# A minibinder against the Escherichia coli oxidoreductase YeaE

The target is the putative oxidoreductase YeaE of Escherichia coli, from the aldo/keto reductase family.

Target sequence, possibly one domain of the protein: MVGEALTGLRDNVFLVSKVYPWNAGGQKAINACEASLRRLNTDYLDLYLLHWSGSFAFEETVAAMEKLIAQGKIRRWGVF

Starting binder: MTVEEELRLLIELIKEHAKERGLPDEPSGKVIVLKDEDDDDEIIIIFAENDEIFEKVLKVAKKYYENVKVYNPSSPDDFEFIEI

Predicted structure:
């Protein structure tokens, strides 16, 4: 896993995950983020980007991102 | 828009966020993009603090990913594709 490369170097990189529309809101976005953290062997992402397609109510997306921030799992998020 | 054009815009957005967050200056600003063509769920983008960190991360990424792309800001119109 690329997470092995980040061991001891986590503070020296800016780490971004961008996920596709079917994971862009609600519990799916939370689950996808947690899976990414496991694959990357890290407790947090610096930036979590969502390819948002309008499949989720925007409020559901915001609520999911705020939960991830509160849990310390992402530092910033956006749609791209 | 081509995949390369989309990646260029995305990488520039990420650099602005990294700079705003106080990541130490990077002489090269090189970016590693990890995407498995068979995996549509996620793109991982790694912006390394300097060339030494970049090379360490790239070496390990090549062990685990078949498609590793490197964006080199010294040649912003060029994308190097590294197959493993």
């Amino acid at each position: 896993m690329v997470g092995e490369a980040l061991t001891g170097l986590r503070d020296n990189v800016f780490l971004v995950s961008k996920v596709y529309p079917w994971n862009a809101g609600g519990q799916k976005a939370i689950n996808a983020c947690e899976a990414s953290l496991r694959r990357l062997n890290t407790d947090y992402l610096d930036l979590y980007l969502l390819h948002w397609s309008g499949s989720f109510a925007f409020e559901e997306t915001v609520a999911a991102m705020e939960k991830l921030i509160a849990q310390g799992k992402i530092r910033r998020w956006g749609v791209f | 828009m081509t995949v390369e054009e989309e990646l260029r815009l995305l990488i520039e957005l990420i650099k602005e966020h990294a700079k705003e967050r106080g990541l130490p200056d990077e002489p090269s600003g090189k970016v590693i993009v990890l995407k498995d063509e068979d995996d549509d769920d996620e793109i991982i983008i790694i912006f390394a603090e300097n060339d030494e960190i970049f090379e360490k991360v790239l070496k390990v990424a090549k062990k685990y990913y078949e498609n590793v792309k490197v964006y080199n800001p010294s040649s912003p119109d060029d994308f190097e594709f590294i197959e493993i």

All structures and binding effects here are computed, and only experiments could confirm them.

## The strand and its flanking helices and loops

The first mutant changes binder Glu42 to Phe, Ala48 to Tyr and Val57 to Asp. Glu42, in a loop, hydrogen bonds to target Ser17 and Ser36 and forms a salt bridge with target Arg39. Ala48 on strand 2 grazes target Asn12 and Val13, and Val57 on helix 2 lies near target Leu6 and Leu9. If these replacements are applied, binding is predicted to fall sharply, so the starting design remains the parent sequence. The mutant cannot be placed reliably on the target. Lost polar bonds, crowding or a charge beside leucines could each be responsible.

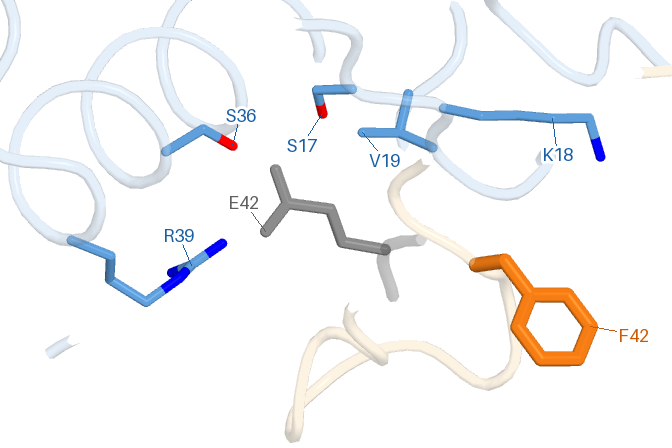
Glu42 to Phe, with the mutant laid onto the parent's pose, showing the old side chain in gray, the new in orange and target residues including Ser17, Ser36 and Arg39 in blue. In every panel, a dashed line is a polar contact in that particular model; a bond that most other predictions lack is treated as absent in the text.

Next come Ile14 to Arg and Ala61 to Ile. Ile14, on helix 1, rests against target Phe14 and Val16, while Ala61 on helix 2 just reaches target Val2. The prediction: essentially no change in binding, and the parent stays. Arg14 keeps only target Phe14, and Ile61 meets target Ala5, so a loss and a gain may cancel.

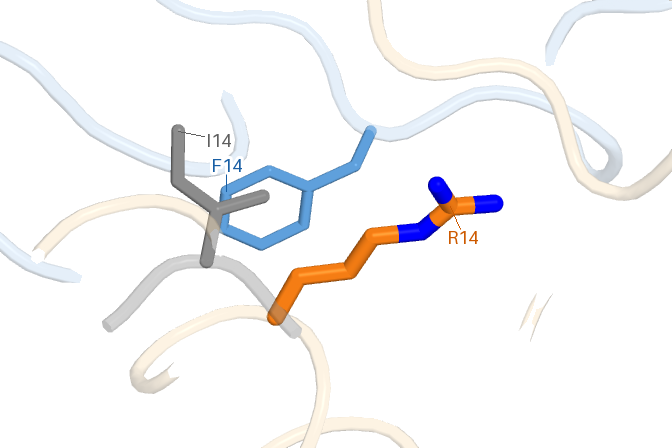
Ile14 to Arg beside target Phe14, with the old binder laid onto the new pose.

Phe47 to Val is paired with Val60 to Arg. Phe47, on strand 2, packs against target Phe14 and shares a backbone hydrogen bond with it, and Val60 on helix 2 touches target Ala5. Predicted affinity goes up, and this becomes the parent sequence. Val47 keeps the backbone bond without the packing. Arg60 lies along target Ala5 and Leu9 and bonds to the backbone of target Thr7. Its long aliphatic stem and polar tip plausibly suit this helix end, though valine's preference for strands may also contribute.

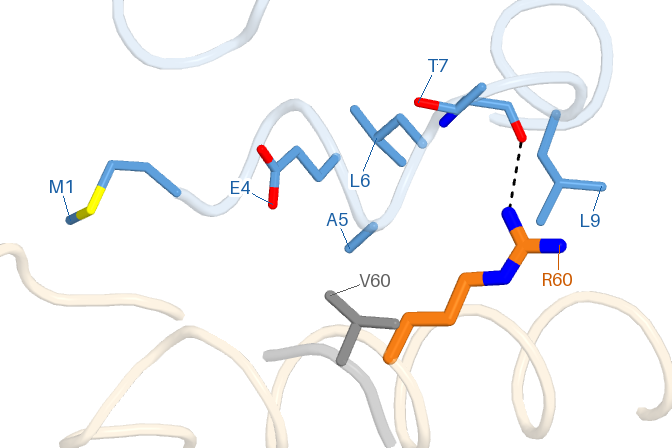
Val60 to Arg with target residues including Ala5, Thr7 and Leu9.

Two loop replacements follow, Leu23 to Phe and Asp40 to Arg. Leu23 only skims target residues Asp11 through Phe14, and Asp40 brushes target Tyr20. When introduced into this binder, the pair improves predicted binding, and both are carried forward. Phe23 settles against target Asn12, Val13 and Phe14, whereas Arg40 finds no stable partner. The ring probably fills space that leucine leaves open, although the charge reversal could matter too.

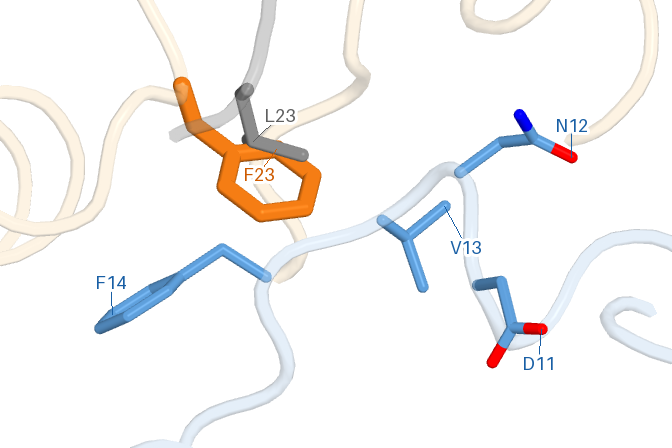
Leu23 to Phe beside target Asp11, Asn12, Val13 and Phe14.

The next mutant carries Ile45 to Ala and Glu49 to Lys. Ile45 pairs with the backbone of target Val16, and Glu49, just past strand 2, holds target Asn12 through both backbone and side chain. With these applied, binding is expected to go down. Both backbone bonds survive, but Lys49 lacks the additional hydrogen bond to target Asn12, and binder Asp41 loses its backbone bond to target Tyr20. Alanine may support the strand less well than β-branched isoleucine.

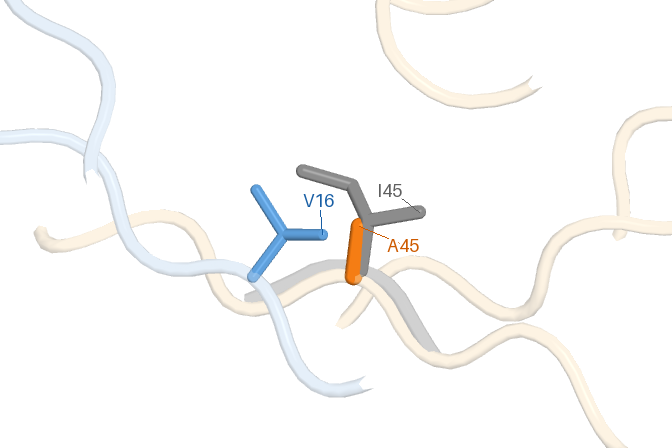
Ile45 to Ala opposite target Val16.

## Helix 1 and the acidic loop

Ile14 to Val comes with Glu42 to Asp. In the current parent, Ile14 touches target Phe14, Val16 and Leu49, and Glu42 engages target Ser17, Val19, Ser36 and Arg39. The computed result: about the same binding, so neither is kept. Val14 no longer reaches target Leu49. Asp42 switches to target Lys18 and Tyr20, forming a salt bridge with the lysine, which may compensate for the partners it leaves.

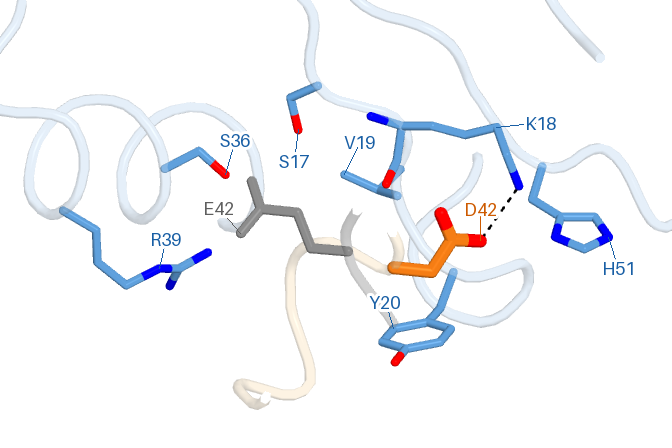
Glu42 to Asp with target residues including Ser17, Lys18, Tyr20, Ser36 and Arg39.

Another mutant combines Ile14 to Asn, at the same hydrophobic patch, with Asp39 to Arg, where the aspartate forms a salt bridge with target Arg39. Modelled affinity drops. Asn14 retains only target Phe14, and the binder's new arginine lies against target Arg39. Since the earlier mutant with Arg14 held level on similarly reduced packing, charge repulsion is a reasonable suspect, but the two effects are not separated.

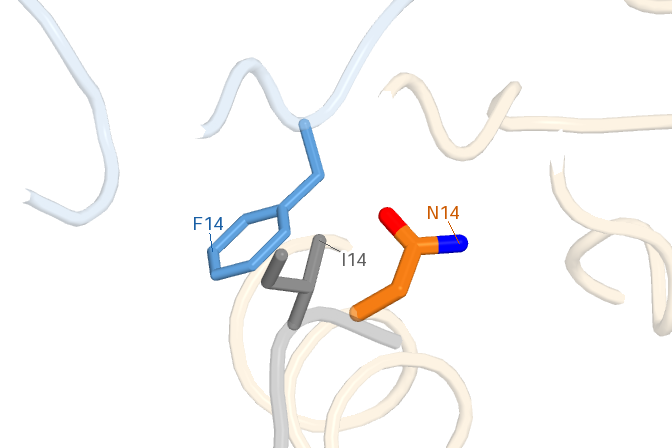
Ile14 to Asn beside target Phe14, with the old binder laid onto the new pose.

Now take Ile14 to Phe with Ile44 to Val. Ile14 covers its three hydrophobic partners, and Ile44 on strand 2 contacts target Ser17 and Leu40. Introduced together, these impair predicted binding. The new ring touches only target Phe14, Val44 keeps only target Leu40, and binder Leu10 and Leu13 both come off target Phe80. The bulkier residue may be displacing helix 1.

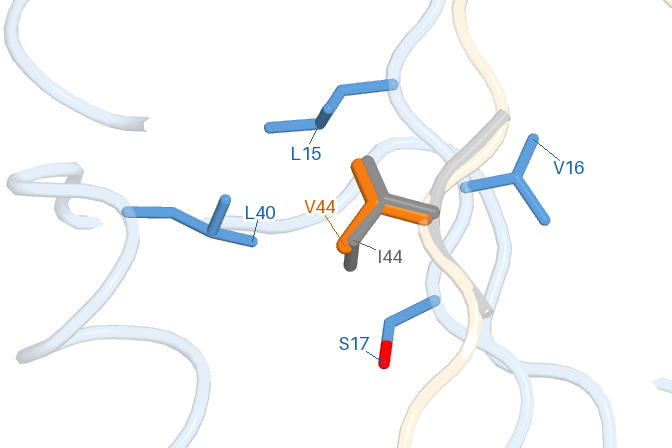
Ile44 to Val with target Leu15, Val16, Ser17 and Leu40.

Where the loop enters strand 2, the replacements are Asp41 to Gly, Ile43 to Thr and Ile45 to Pro. The old residues make backbone hydrogen bonds to target Tyr20, Lys18 and Val16, respectively. If all three are applied, binding is predicted to decline. Each of those bonds disappears. Proline has no amide hydrogen to donate and fits poorly in a sheet, making it the likeliest cause, perhaps helped by glycine's flexibility.

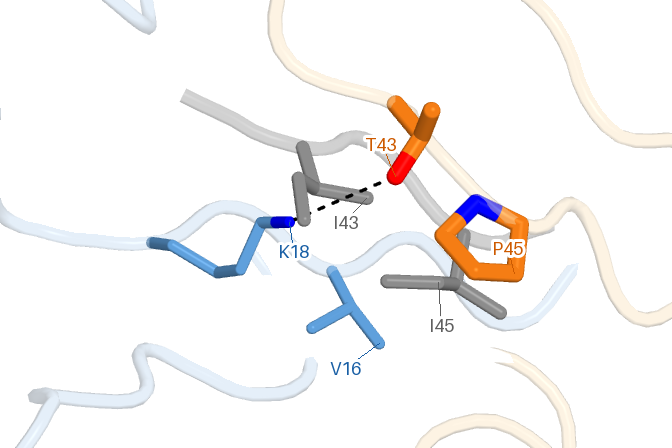
Ile43 to Thr and Ile45 to Pro opposite target Lys18 and Val16.

## Around target Phe14 and Phe80

On helix 1, Leu13 to Asn accompanies Glu20 to His. Leu13 leans on target Phe80, and Glu20 forms a salt bridge with target Arg76. The prediction: no appreciable change in binding, and the parent is retained. Asn13 still touches target Phe80, while His20 hardly reaches the arginine. Binder Arg21 gains bonds to target Tyr44 and Asp46, so the lost bridge may be either dispensable or compensated.

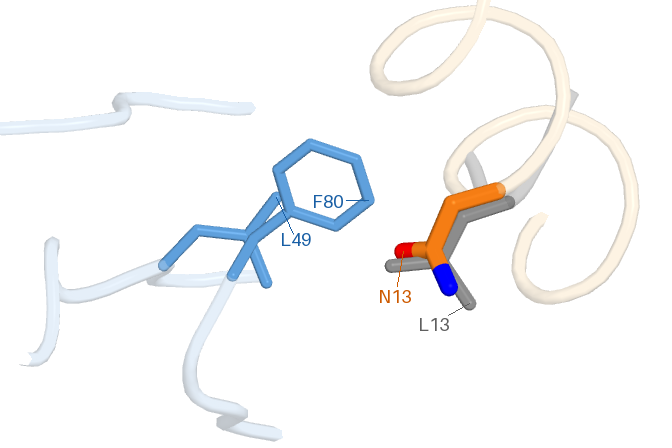
Leu13 to Asn near target Leu49 and Phe80.

Next are Phe23 to Tyr and Ile45 to Met. Phe23 covers target Asn12 through Phe14, and Ile45 pairs with target Val16. Computed affinity moves down. Yet Tyr23 adds a hydrogen bond to the backbone of target Val13, and Met45 adds packing against target Val16, so the contacts do not explain the result. Burying a hydroxyl or losing a β-branched strand residue might carry a cost.

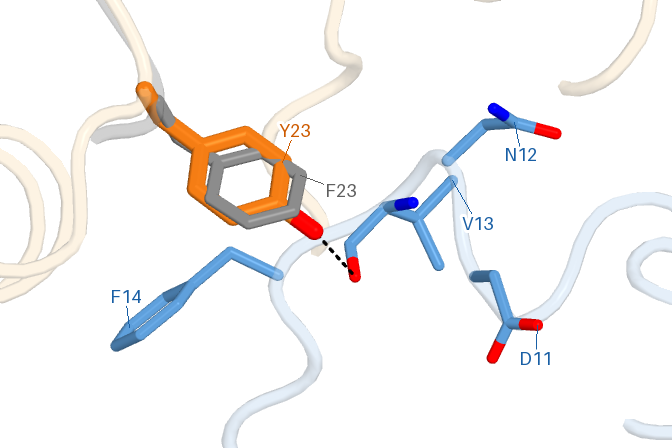
Phe23 to Tyr beside target Asp11, Asn12, Val13 and Phe14.

Glu6 to Arg and Ala18 to Arg both lie on helix 1, where Glu6 grazes target Phe80 and Ala18 sits against target Phe14. In this binder, they weaken predicted binding. Arg6 gains packing on target Phe80 but approaches the positive charge of target Lys18, and Arg18 makes only glancing contact with target Phe14. Repulsion at one site and excess bulk at the other are both plausible.

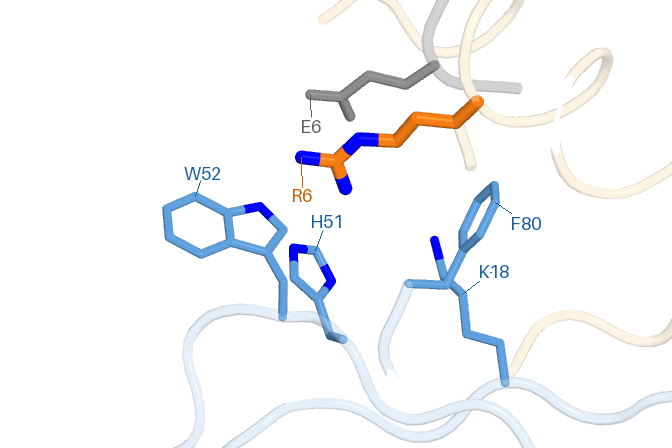
Glu6 to Arg with target Lys18, His51, Trp52 and Phe80.

Ile14 to Leu and Ala18 to Phe alter two residues that share target Phe14 as a partner. If both are made, binding is expected to decrease. Each still touches that ring, but Leu14 misses target Leu49, and binder His17 loses its hydrogen bond to target Arg76. The mutant with Val14 also missed that leucine without a net penalty, which points tentatively to the size of Phe18.

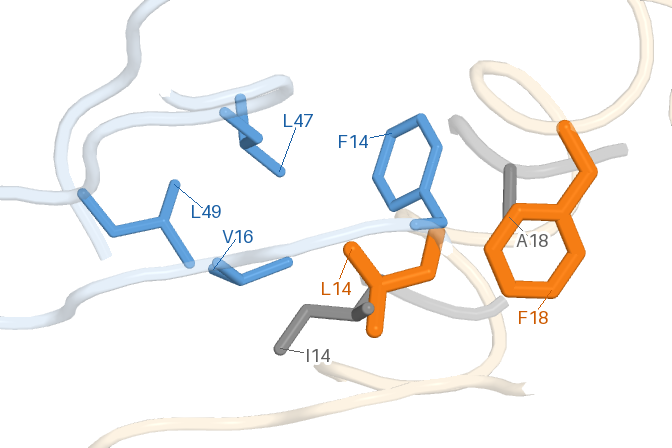
Ile14 to Leu and Ala18 to Phe with target Phe14, Val16, Leu47 and Leu49.

Leu13 to Glu and Ala18 to Pro replace residues resting on target Phe80 and Phe14, respectively. The modelled outcome: a worse binder. Glu13 keeps its contact, but Pro18 has no lasting one, and binder Ile14 leaves its entire hydrophobic patch. Proline probably distorts helix 1.

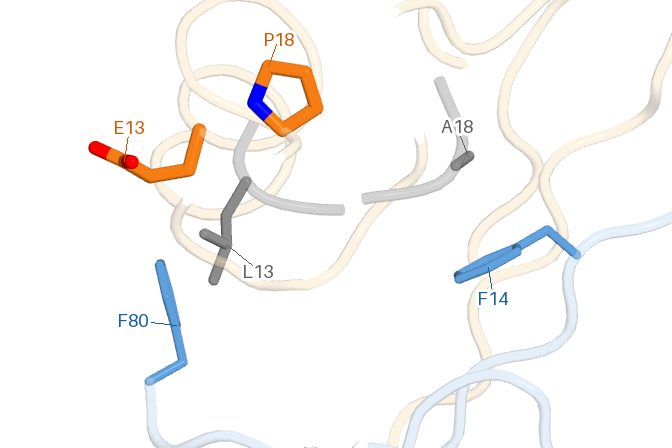
Leu13 to Glu and Ala18 to Pro with target Phe80 and Phe14.

## Strand 2 and the loop facing target Arg39

The next mutant has Asp36 to Val, Ile43 to Thr and Glu49 to Lys. Asp36, in the loop, has no regular partner, Ile43 pairs with target Lys18, and Glu49 holds target Asn12. Predicted affinity rises, and all three enter the parent sequence. Thr43 and Lys49 keep their backbone bonds, and Val36 packs against target Arg39. Binder Asp38 now forms a salt bridge with that arginine, and binder Arg40 reaches target Val19, suggesting that the loop has resettled. Thr43 and Lys49 each appeared earlier in a mutant predicted to bind worse, which casts further suspicion on the accompanying replacements at position 45.

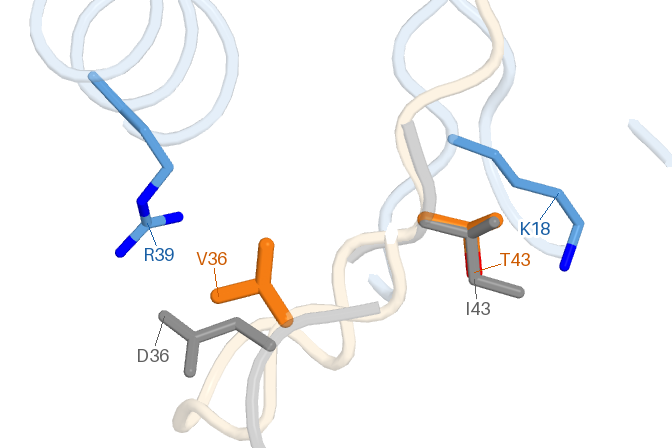
Ile43 to Thr and Asp36 to Val with target Lys18 and Arg39.

Arg40 to Lys is then combined with Val47 to Glu. Arg40 now packs against target Val19, Ala32 and Ala35, and hydrogen bonds to target Ser36 and the backbones of target Tyr20 and Ala32. Val47 pairs with target Phe14. When introduced, these replacements impair computed binding, and the parent stands. Glu47 keeps its backbone bond, but Lys40 holds none of arginine's contacts. Lysine probably cannot reproduce the guanidinium group's hydrogen bonds, though a charge near target Phe14 may also hurt.

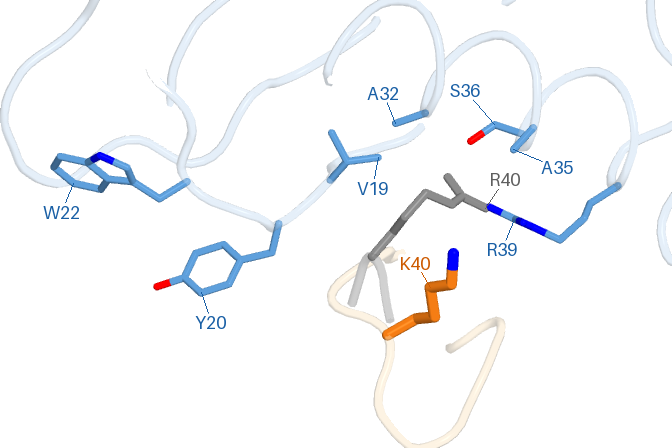
Arg40 to Lys with target residues including Val19, Tyr20, Ala32, Ala35 and Ser36.

## The whole interface

The best design carries Leu23 to Phe, Asp36 to Val, Asp40 to Arg, Ile43 to Thr, Phe47 to Val, Glu49 to Lys and Val60 to Arg. It has a confidently modelled interface and is predicted to bind far better than the start.

Final sequence: MTVEEELRLLIELIKEHAKERGFPDEPSGKVIVLKVEDDRDETIIIVAKNDEIFEKVLKRAKKYYENVKVYNPSSPDDFEFIEI

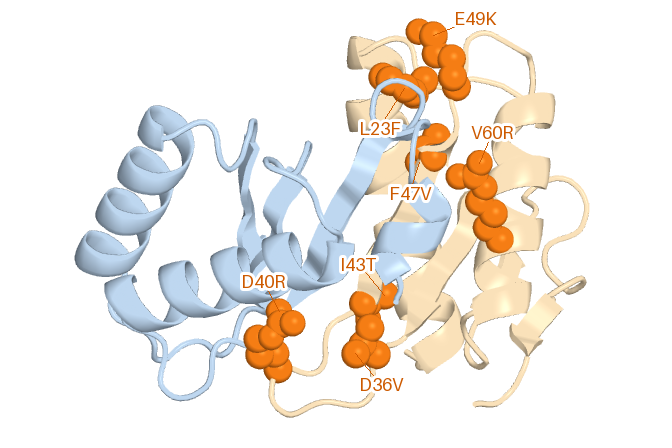
The final complex, with the target in pale blue, the binder in pale orange and side chains that differ from the start as orange spheres.

The predictions favor a binder that extends the target's sheet, with positions 43, 45, 47 and 49 pairing to the backbones of target Lys18, Val16, Phe14 and Asn12. β-branched residues suit the first three, and every mutant replacing Ile45 fares worse.

Around target Phe14, they favor a small Ala18, an aromatic Phe23 and isoleucine at position 14, although mutants with valine or arginine there hold level. Binder Leu13 and Glu20 appear more negotiable. On helix 2, the favored Arg60 offers both packing and a hydrogen bond to the target backbone. In the loop, the preferred arrangement puts Val36, Asp38 and Glu42 around target Arg39, with binder Arg40 reaching along the same target helix.

The things to avoid appear to be proline in the pairing strand or helix 1, bulk at position 18, and arginine at positions 6 and 39, where it faces target Lys18 and Arg39. Because every mutant combines replacements, each of these single-position preferences remains an inference.